The target is the CRISPR-associated endonuclease Cas2 from Pseudomonadota.

Target sequence: MAALLVTYDLNSPGQRHADLLEFLKKTFAWAKLSESSYAISTNKTPAQVFAQLKPYIDKNDQIYVLTLNRPYIGQGKKAVNDWLEQHL

Starting nanobody, numbered sequentially along the chain: QVQLQESGGGLVQAGGSLRLSCAASGRASYLITMGWFRQAPGKEREFVAAVLLSSGSTYYADSVKGRFTISRDNAKNTVFLQMNSLKPEDTAVYYCAGMRGALLDVDEEDYSYWGKGTQVTVSS

Here is the predicted structure of the unmutated complex.
């Protein structure tokens, strides 16, 4: 299992964003870093995850899937901090 | 593929207590957080309490702090809501909810799995 960051900026309307989030939230264990940034736990590579996300994005959208590794530093909600400590 | 089933609702006099249960089945091990929401007639559904299943960490709406306690029994895939010092304004349908996310301060939009609800009626 690896921790990946899914971070995005979608130019277009809320339905594809809602569908993307429903997919993420049902497919992976997750922690919300922001409204547009989710950490996920998976055995899939960034390329495999990106392929699964592709139906929800347009060519004008920005989206990245990045591997998360230690060391890290941050500030946020306890549940998110605990998730990062557990999965990184 | 997770099913949630509430039980324990009913009629109780003000000042009384009830304990709600929510049993998770199917792929219950997917769940990271479980919680309770409630909906009174003519009102929007509102958050009540949540528990992070791994740690037992909890979060409560201000309106129920000190009166309600959420707990879990991971061996039985079950979450409980102990409701004490009940008031008529606690009258609602109570819904169990679950998600694969690690959040305790929660919008209902984050929860992917929902029970059908159980009625709690508090008479004066």
């Amino acid at each position: 299992m690896a921790a990946l960051l899914v971070t995005y900026d979608l130019n277009s309307p809320g339905q594809r964003h809602a569908d993307l989030l429903e997919f993420l939230k049902k497919t992976f264990a997750w922690a919300k870093l922001s409204e547009s940034s989710y950490a996920i736990s998976t055995n899939k590579t960034p390329a495999q995850v990106f392929a699964q996300l592709k139906p929800y994005i347009d060519k004008n959208d920005q989206i990245y899937v990045l591997t998360l590794n230690r060391p890290y530093i941050g500030q946020g909600k306890k549940a998110v901090n605990d998730w990062l400590e557990q999965h990184l | 593929q997770v099913q949630l089933q509430e039980s324990g609702g009913g009629l109780v006099q003000a000042g009384g207590s009830l304990r709600l249960s929510c049993a998770a089945s199917g792929r219950a091990s997917y769940l990271i957080t479980m919680g309770w929401f409630r909906q009174a007639p003519g009102k929007e559904r509102e958050f009540v309490a949540a528990v992070l299943l791994s740690s037992g960490s909890t979060y409560y709406a201000d309106s129920v702090k000190g009166r309600f306690t959420i707990s879990r029994d991971n061996a039985k895939n079950t979450v409980f809501l102990q409701m004490n010092s009940l008031k008529p304004e606690d009258t609602a349908v109570y819904y169990c909810a679950g998600m694969r996310g690690a959040l305790l301060d929660v919008d209902e939009e984050d929860y992917s799995y929902w029970g059908k609800g159980t009625q709690v009626t508090v008479s004066s």

All structures and changes in binding described here are a computer model's predictions, not measurements.

What happens when the nanobody's CDR3 loop takes M99E, G101S, L103I and L104V together?

Result: Predicted affinity falls sharply. In the starting design, M99 and L103 rest against the target's W30, while G101 grazes W30 and L104 grazes the target's A79. The model cannot place the mutant reliably. A charge in place of methionine may suit the tryptophan poorly, but no single edit can be blamed.

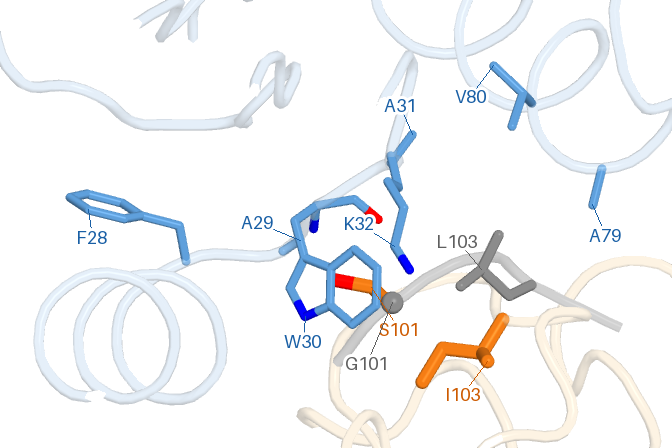
L103I and G101S are laid onto the earlier pose near target W30 and A31, with old side chains gray, new ones orange and target residues blue. Here and below, any dashes link polar atoms that lie close in one sampled model; the discussion ignores those that don't recur across predictions.

How does the starting design respond to R100S alone?

Result: There is a large fall in predicted affinity, with no dependable pose. The binder's R100 hydrogen-bonds to the backbone of target K26 and T27, lies against K26 and F28, and pairs its own backbone with that of W30. Serine probably lacks the reach to replace arginine's side-chain contacts.

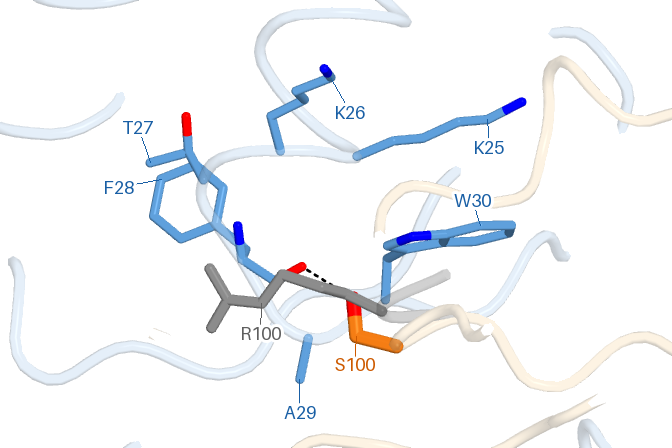
R100S is shown with target K26, T27, F28 and W30.

What does D110E, also in CDR3, do?

Result: Predicted affinity falls. The binder's D110 forms salt bridges with target K25 and K32 and sits against W30. Glutamate keeps both bridges but loses the tryptophan contact, suggesting that side-chain length matters here as well as charge.

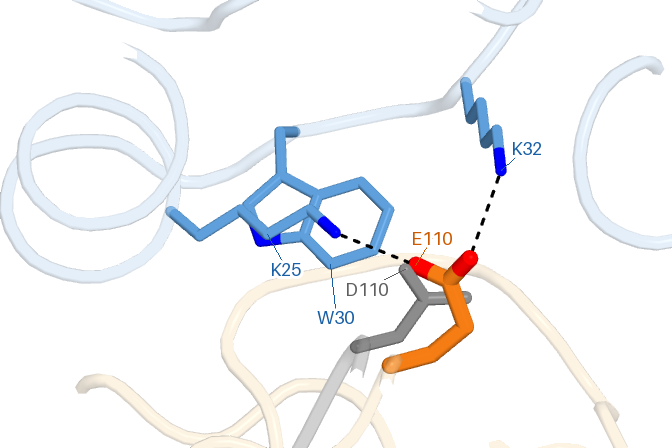
D110E is shown with target K25, W30 and K32.

How does a mutant combining R100V and D110S fare?

Result: Predicted affinity drops steeply, and the binding arrangement becomes uncertain. Valine's side chain cannot donate arginine's hydrogen bonds to the target backbone, and serine has no charge to offer the target's K25 and K32. Either loss could contribute.

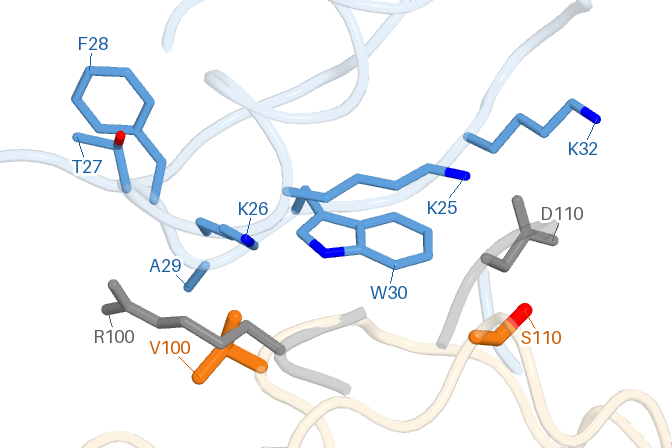
R100V and D110S are shown with target residues K25 through W30 and K32.

What about D110V by itself?

Result: The fall in predicted affinity is large, and no reliable pose emerges. Valine puts a branched, nonpolar group where aspartate met two target lysines, plausibly a poor match for that charged patch.

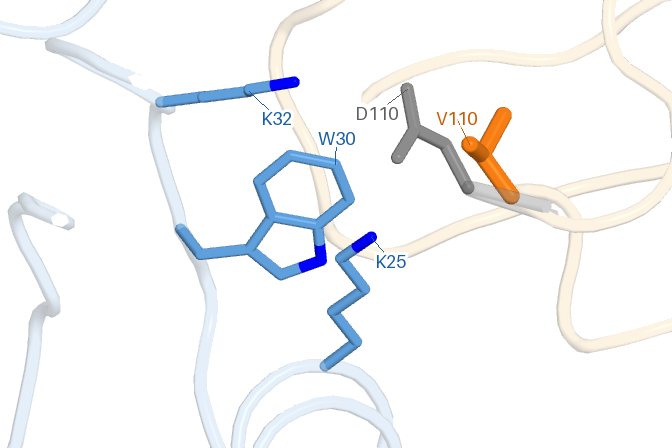
D110V is shown with target K25, W30 and K32.

What follows from the CDR3 edits G101F and E109Q?

Result: Predicted affinity falls a long way. The binder's G101 and E109 only brush the target's W30 and K25, respectively, yet the model cannot settle on a complex for this mutant. A bulky ring may crowd the site or disturb a loop shape that glycine allows, though the lost charge could also matter.

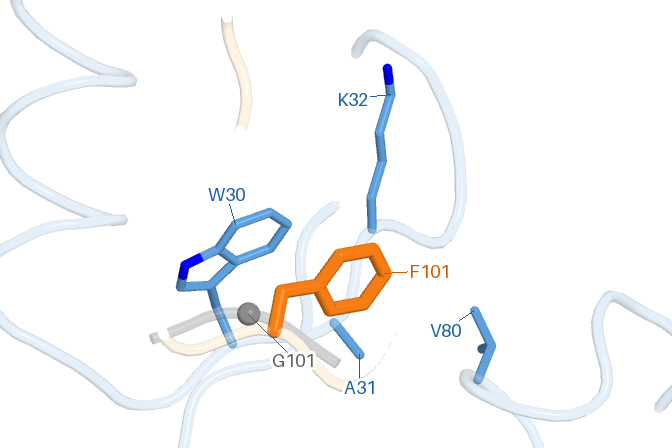
G101F is shown with target W30, A31, K32 and V80.

What is the effect of pairing R100W with L103V?

Result: Predicted affinity is far lower, with no trustworthy pose. Tryptophan is large but lacks arginine's flexible reach and multiple hydrogen-bond donors, and valine shortens a side chain that lay against the target's W30. Their separate effects are unknown.

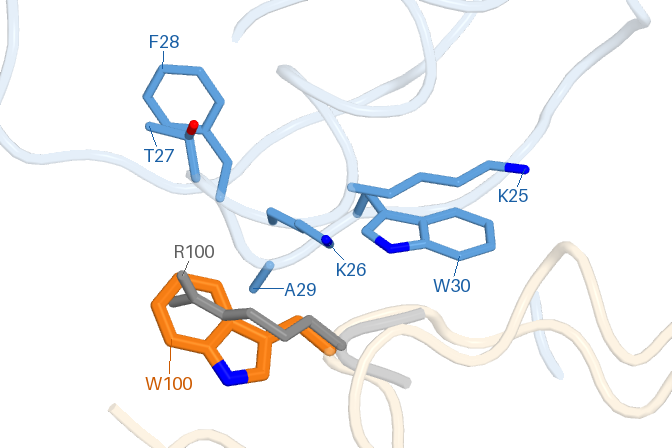
R100W is shown with target K26, T27, F28 and W30.

What happens with D110G?

Result: Predicted affinity goes down. Both salt bridges disappear, and glycine only skims the target's K25 and W30. The penalty is smaller than with valine, so lost charge is probably not the whole story at this position; shape may count too.

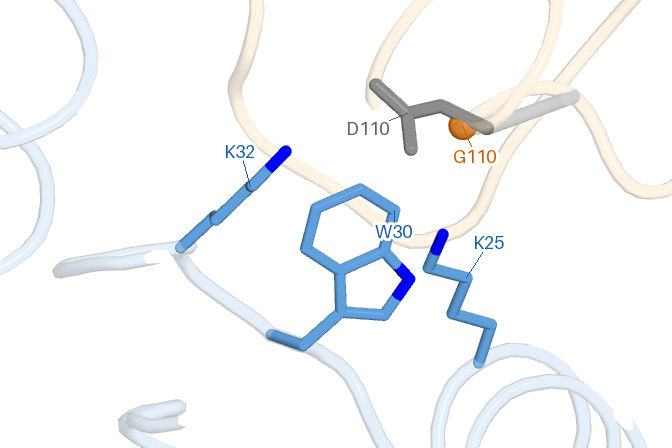
D110G is shown with target K25, W30 and K32.

How do L103E and D107R, both in CDR3, change things?

Result: Predicted affinity rises, and this mutant becomes the best design so far. The binder's position 103 trades its contact with target W30 for a salt bridge to K77. Position 107, which had no consistent contact, now bridges to the target's E35, although it also lies near the positive K32. The two new charge pairs plausibly outweigh that repulsion, but neither edit is tested alone.

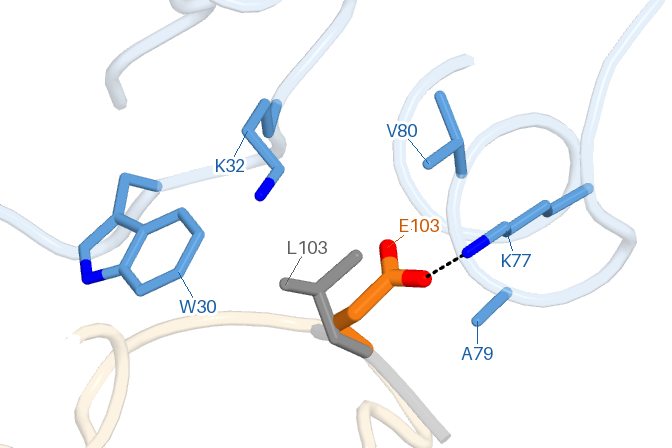
L103E is shown with target W30, K32 and K77.

With those edits kept, what do L52N in CDR2 and M99I, R100I and Y113N in CDR3 do?

Result: Predicted affinity plunges, and the mutant cannot be positioned with confidence. The binder's L52 and Y113 made only glancing contact with target A79 and K26. Changing M99 and R100 alters much closer contacts, along the target's K26 to W30 stretch, so these are likelier causes, though unproven.

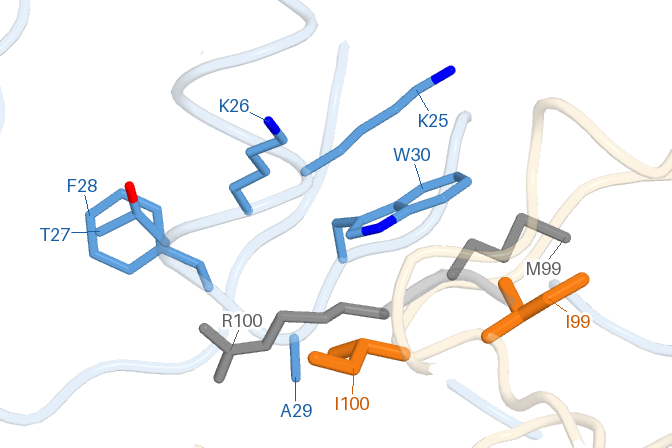
R100I and M99I are shown with target K26, T27, F28 and W30.

What does L52A do on its own?

Result: Predicted affinity is essentially unchanged, and the edit is not kept. The faint contact with target A79 vanishes, as does the bridge from the binder's D110 to target K32. Neither appears essential in this design.

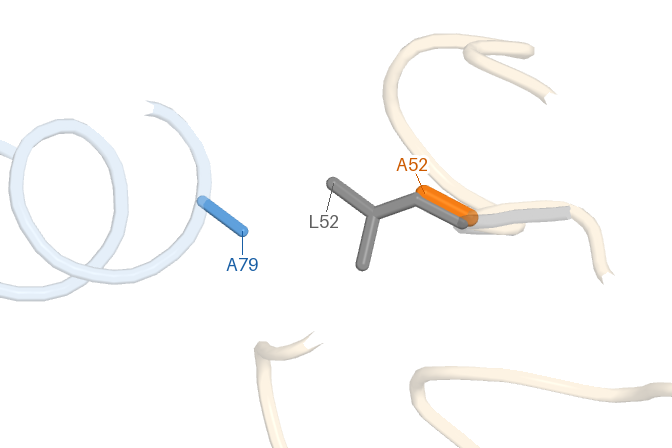
L52A is shown with target A79.

How does the best design so far take D110L and S112L?

Result: Predicted affinity declines. Leucine at 110 gives up the salt bridges and W30 contact and merely grazes target K25, while leucine at 112 still leans on K26. The binder's E103 and R107 lose their bridges too. New contacts from binder I32, S55 and A102 to target A29, D82 and A31, respectively, apparently do not compensate.

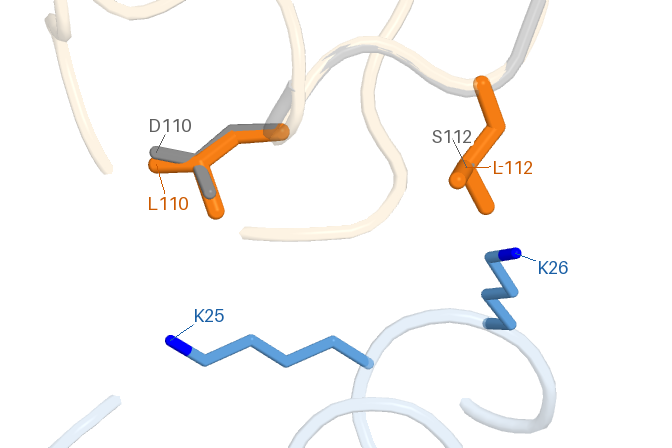
D110L and S112L are shown with target K25 and K26, with the old binder laid onto the new pose.

What comes of the CDR3 edit D105S?

Result: Predicted affinity rises, making this the best design so far. Aspartate only brushed the target's K32, and serine has no lasting contact. Elsewhere, the binder's Y113 settles against target K26, while D110 loses its bridge to K32. The loop may be shifting, but these contacts do not clearly explain the gain.

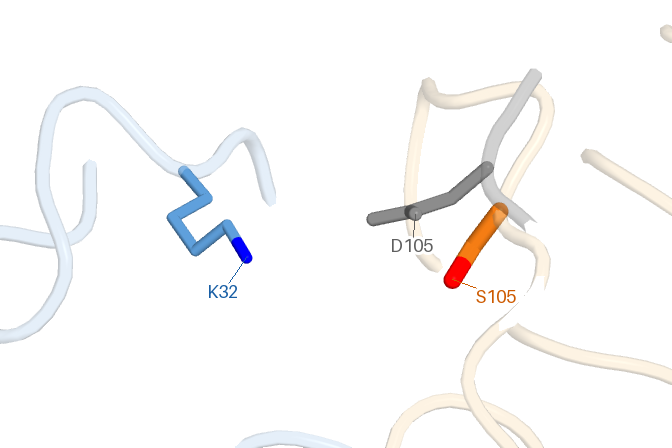
D105S is shown with target K32.

With S105 in place, what do S112Q and Y113F do?

Result: Predicted affinity falls heavily. Both original residues lay against the target's K26; glutamine now just skims K25 and K26, and phenylalanine makes no stable contact. The binder's E103 and R107 bridges also go, while I32, L52 and S55 gain contacts with target A29, A79 and D82, respectively. This suggests a shifted pose, which cannot be assigned to either edit.

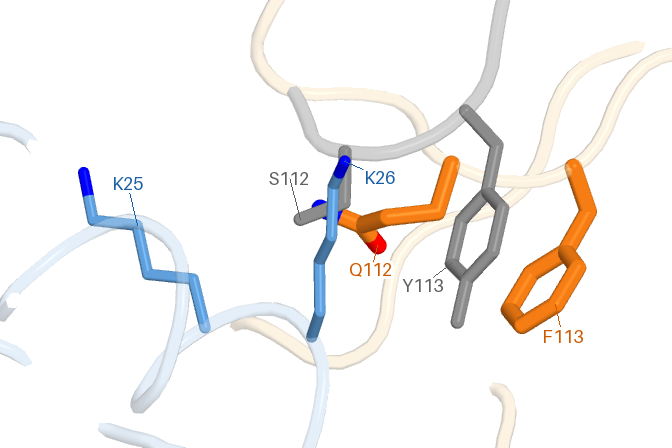
S112Q and Y113F are shown with target K25 and K26.

How does a mutant with R100S, G101I, R107K and Y113H compare?

Result: Predicted affinity is much lower, and the pose is unresolved. R100S was already very costly alone in the starting design and may be enough to explain this. Little can be concluded about isoleucine near the target's W30, lysine near E35 or histidine near K26.

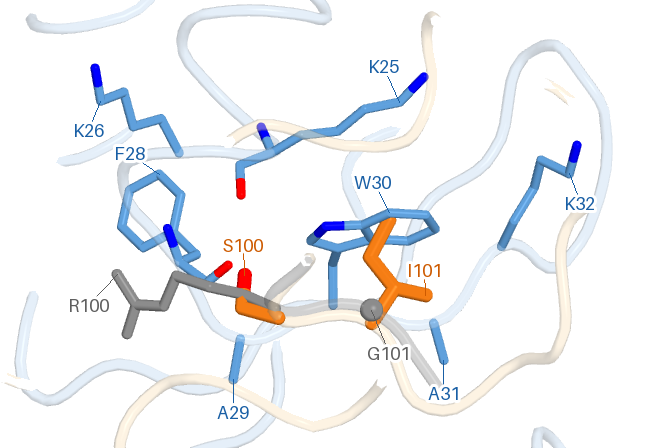
R100S and G101I are laid onto the earlier pose beside target K26, F28 and W30.

What about R100W together with G101N?

Result: Predicted affinity tumbles, and the model finds no convincing placement. Arginine's hydrogen bonds to the backbone of target K26 and T27 would be hard for tryptophan to reproduce. Asparagine also adds bulk beside the target's W30, so the cause may be shared.

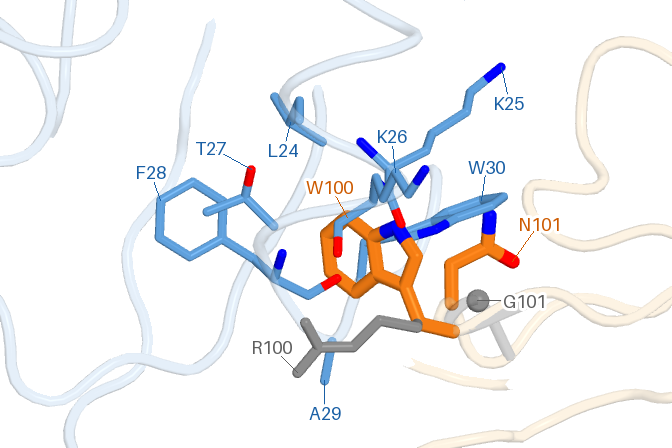
R100W and G101N are laid onto the earlier pose beside target K26, T27, F28 and W30.

What happens when I32L in CDR1 joins A102V, V106P and E109S in CDR3?

Result: Predicted affinity rises, and all four edits enter the best design so far. Valine at 102 retains alanine's backbone hydrogen bond with target W30 and its contact with W83, and adds A31 and A79, plausibly filling a nonpolar space better. The binder's L32 now lightly touches target A29 and W83, and E103 gains a bridge to K32. P106, like the valine before it, has no regular target contact, and position 109 still grazes K25. The credit belongs to the set.

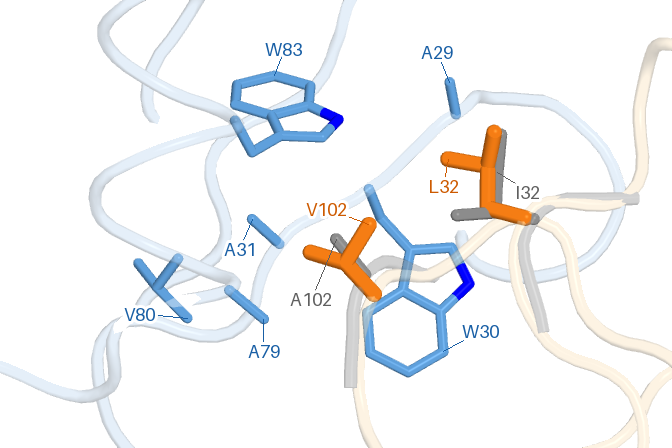
A102V and I32L are shown with target A29, W30, A31, A79 and W83.

From there, what do L32N and R100N do?

Result: Predicted affinity falls markedly. The binder's N32 still brushes target A29 and W83, now with a polar group. N100 hydrogen-bonds to the backbone of target K25, K26 and F28 and keeps the F28 contact and W30 backbone pairing, while the binder's Y113 gains a hydrogen bond to K26's backbone. However, R107 loses its bridge to target E35, and D110 its contact with W30. Backbone hydrogen bonds alone do not seem sufficient.

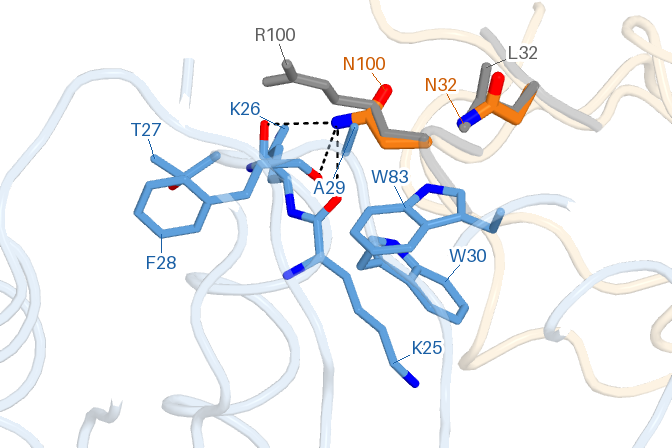
R100N and L32N are shown with target K25, K26, F28, A29 and W83.

What is the outcome of R100I with R107G?

Result: Predicted affinity sinks far below that of the best design so far, and no credible pose remains. Isoleucine's side chain cannot hydrogen-bond to the target backbone, and glycine cannot bridge to the target's E35. Both losses may contribute.

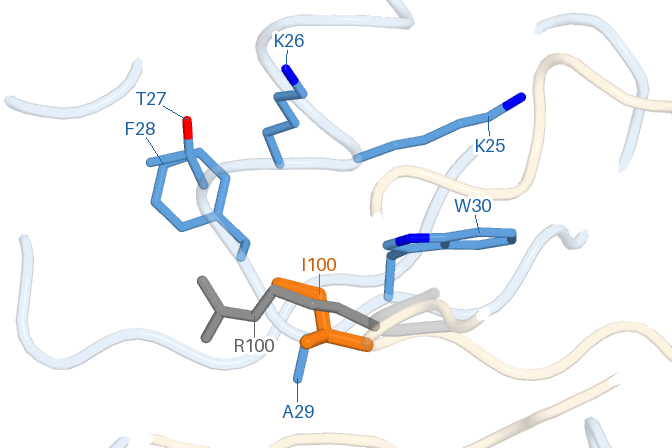
R100I is shown with target K26, T27, F28 and W30.

The best design overall carries I32L, A102V, L103E, D105S, V106P, D107R and E109S. Its predicted affinity is far above the starting design's, and its interface is modelled with confidence.

Final sequence: QVQLQESGGGLVQAGGSLRLSCAASGRASYLLTMGWFRQAPGKEREFVAAVLLSSGSTYYADSVKGRFTISRDNAKNTVFLQMNSLKPEDTAVYYCAGMRGVELSPRESDYSYWGKGTQVTVSS

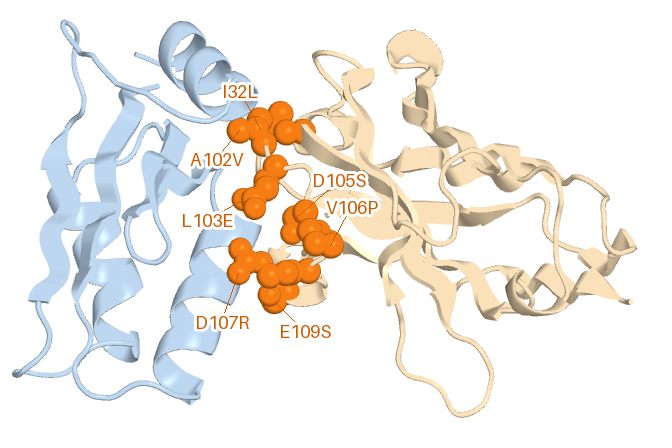
The final complex shows the target in pale blue and the binder in pale orange, with side chains that differ from the start as orange spheres.

The predictions favor a binder whose CDR3 runs alongside the target's W30, with backbone hydrogen bonds from positions 100 and 102. They favor arginine at 100, reaching the backbone of target K26 and T27 and lying against F28; every mutant that replaced it did far worse. Nonpolar side chains suit the neighboring sites, with binder M99 on W30 and V102 against target A31, A79 and W83.

Around this core, the predictions favor complementary charges: binder D110 with target K25, E103 with K32, and R107 with E35, though the last two arrived together. Position 110 appears to want a short acid that also fits against W30. The binder's S112 and Y113 cover target K26, and serine is preferred to aspartate at 105.

On these predictions, avoid replacing R100, making D110 longer or uncharged, or changing S112 and Y113 together. Treat side chains at G101 with caution, since every mutant with one fared badly, although all carried other edits.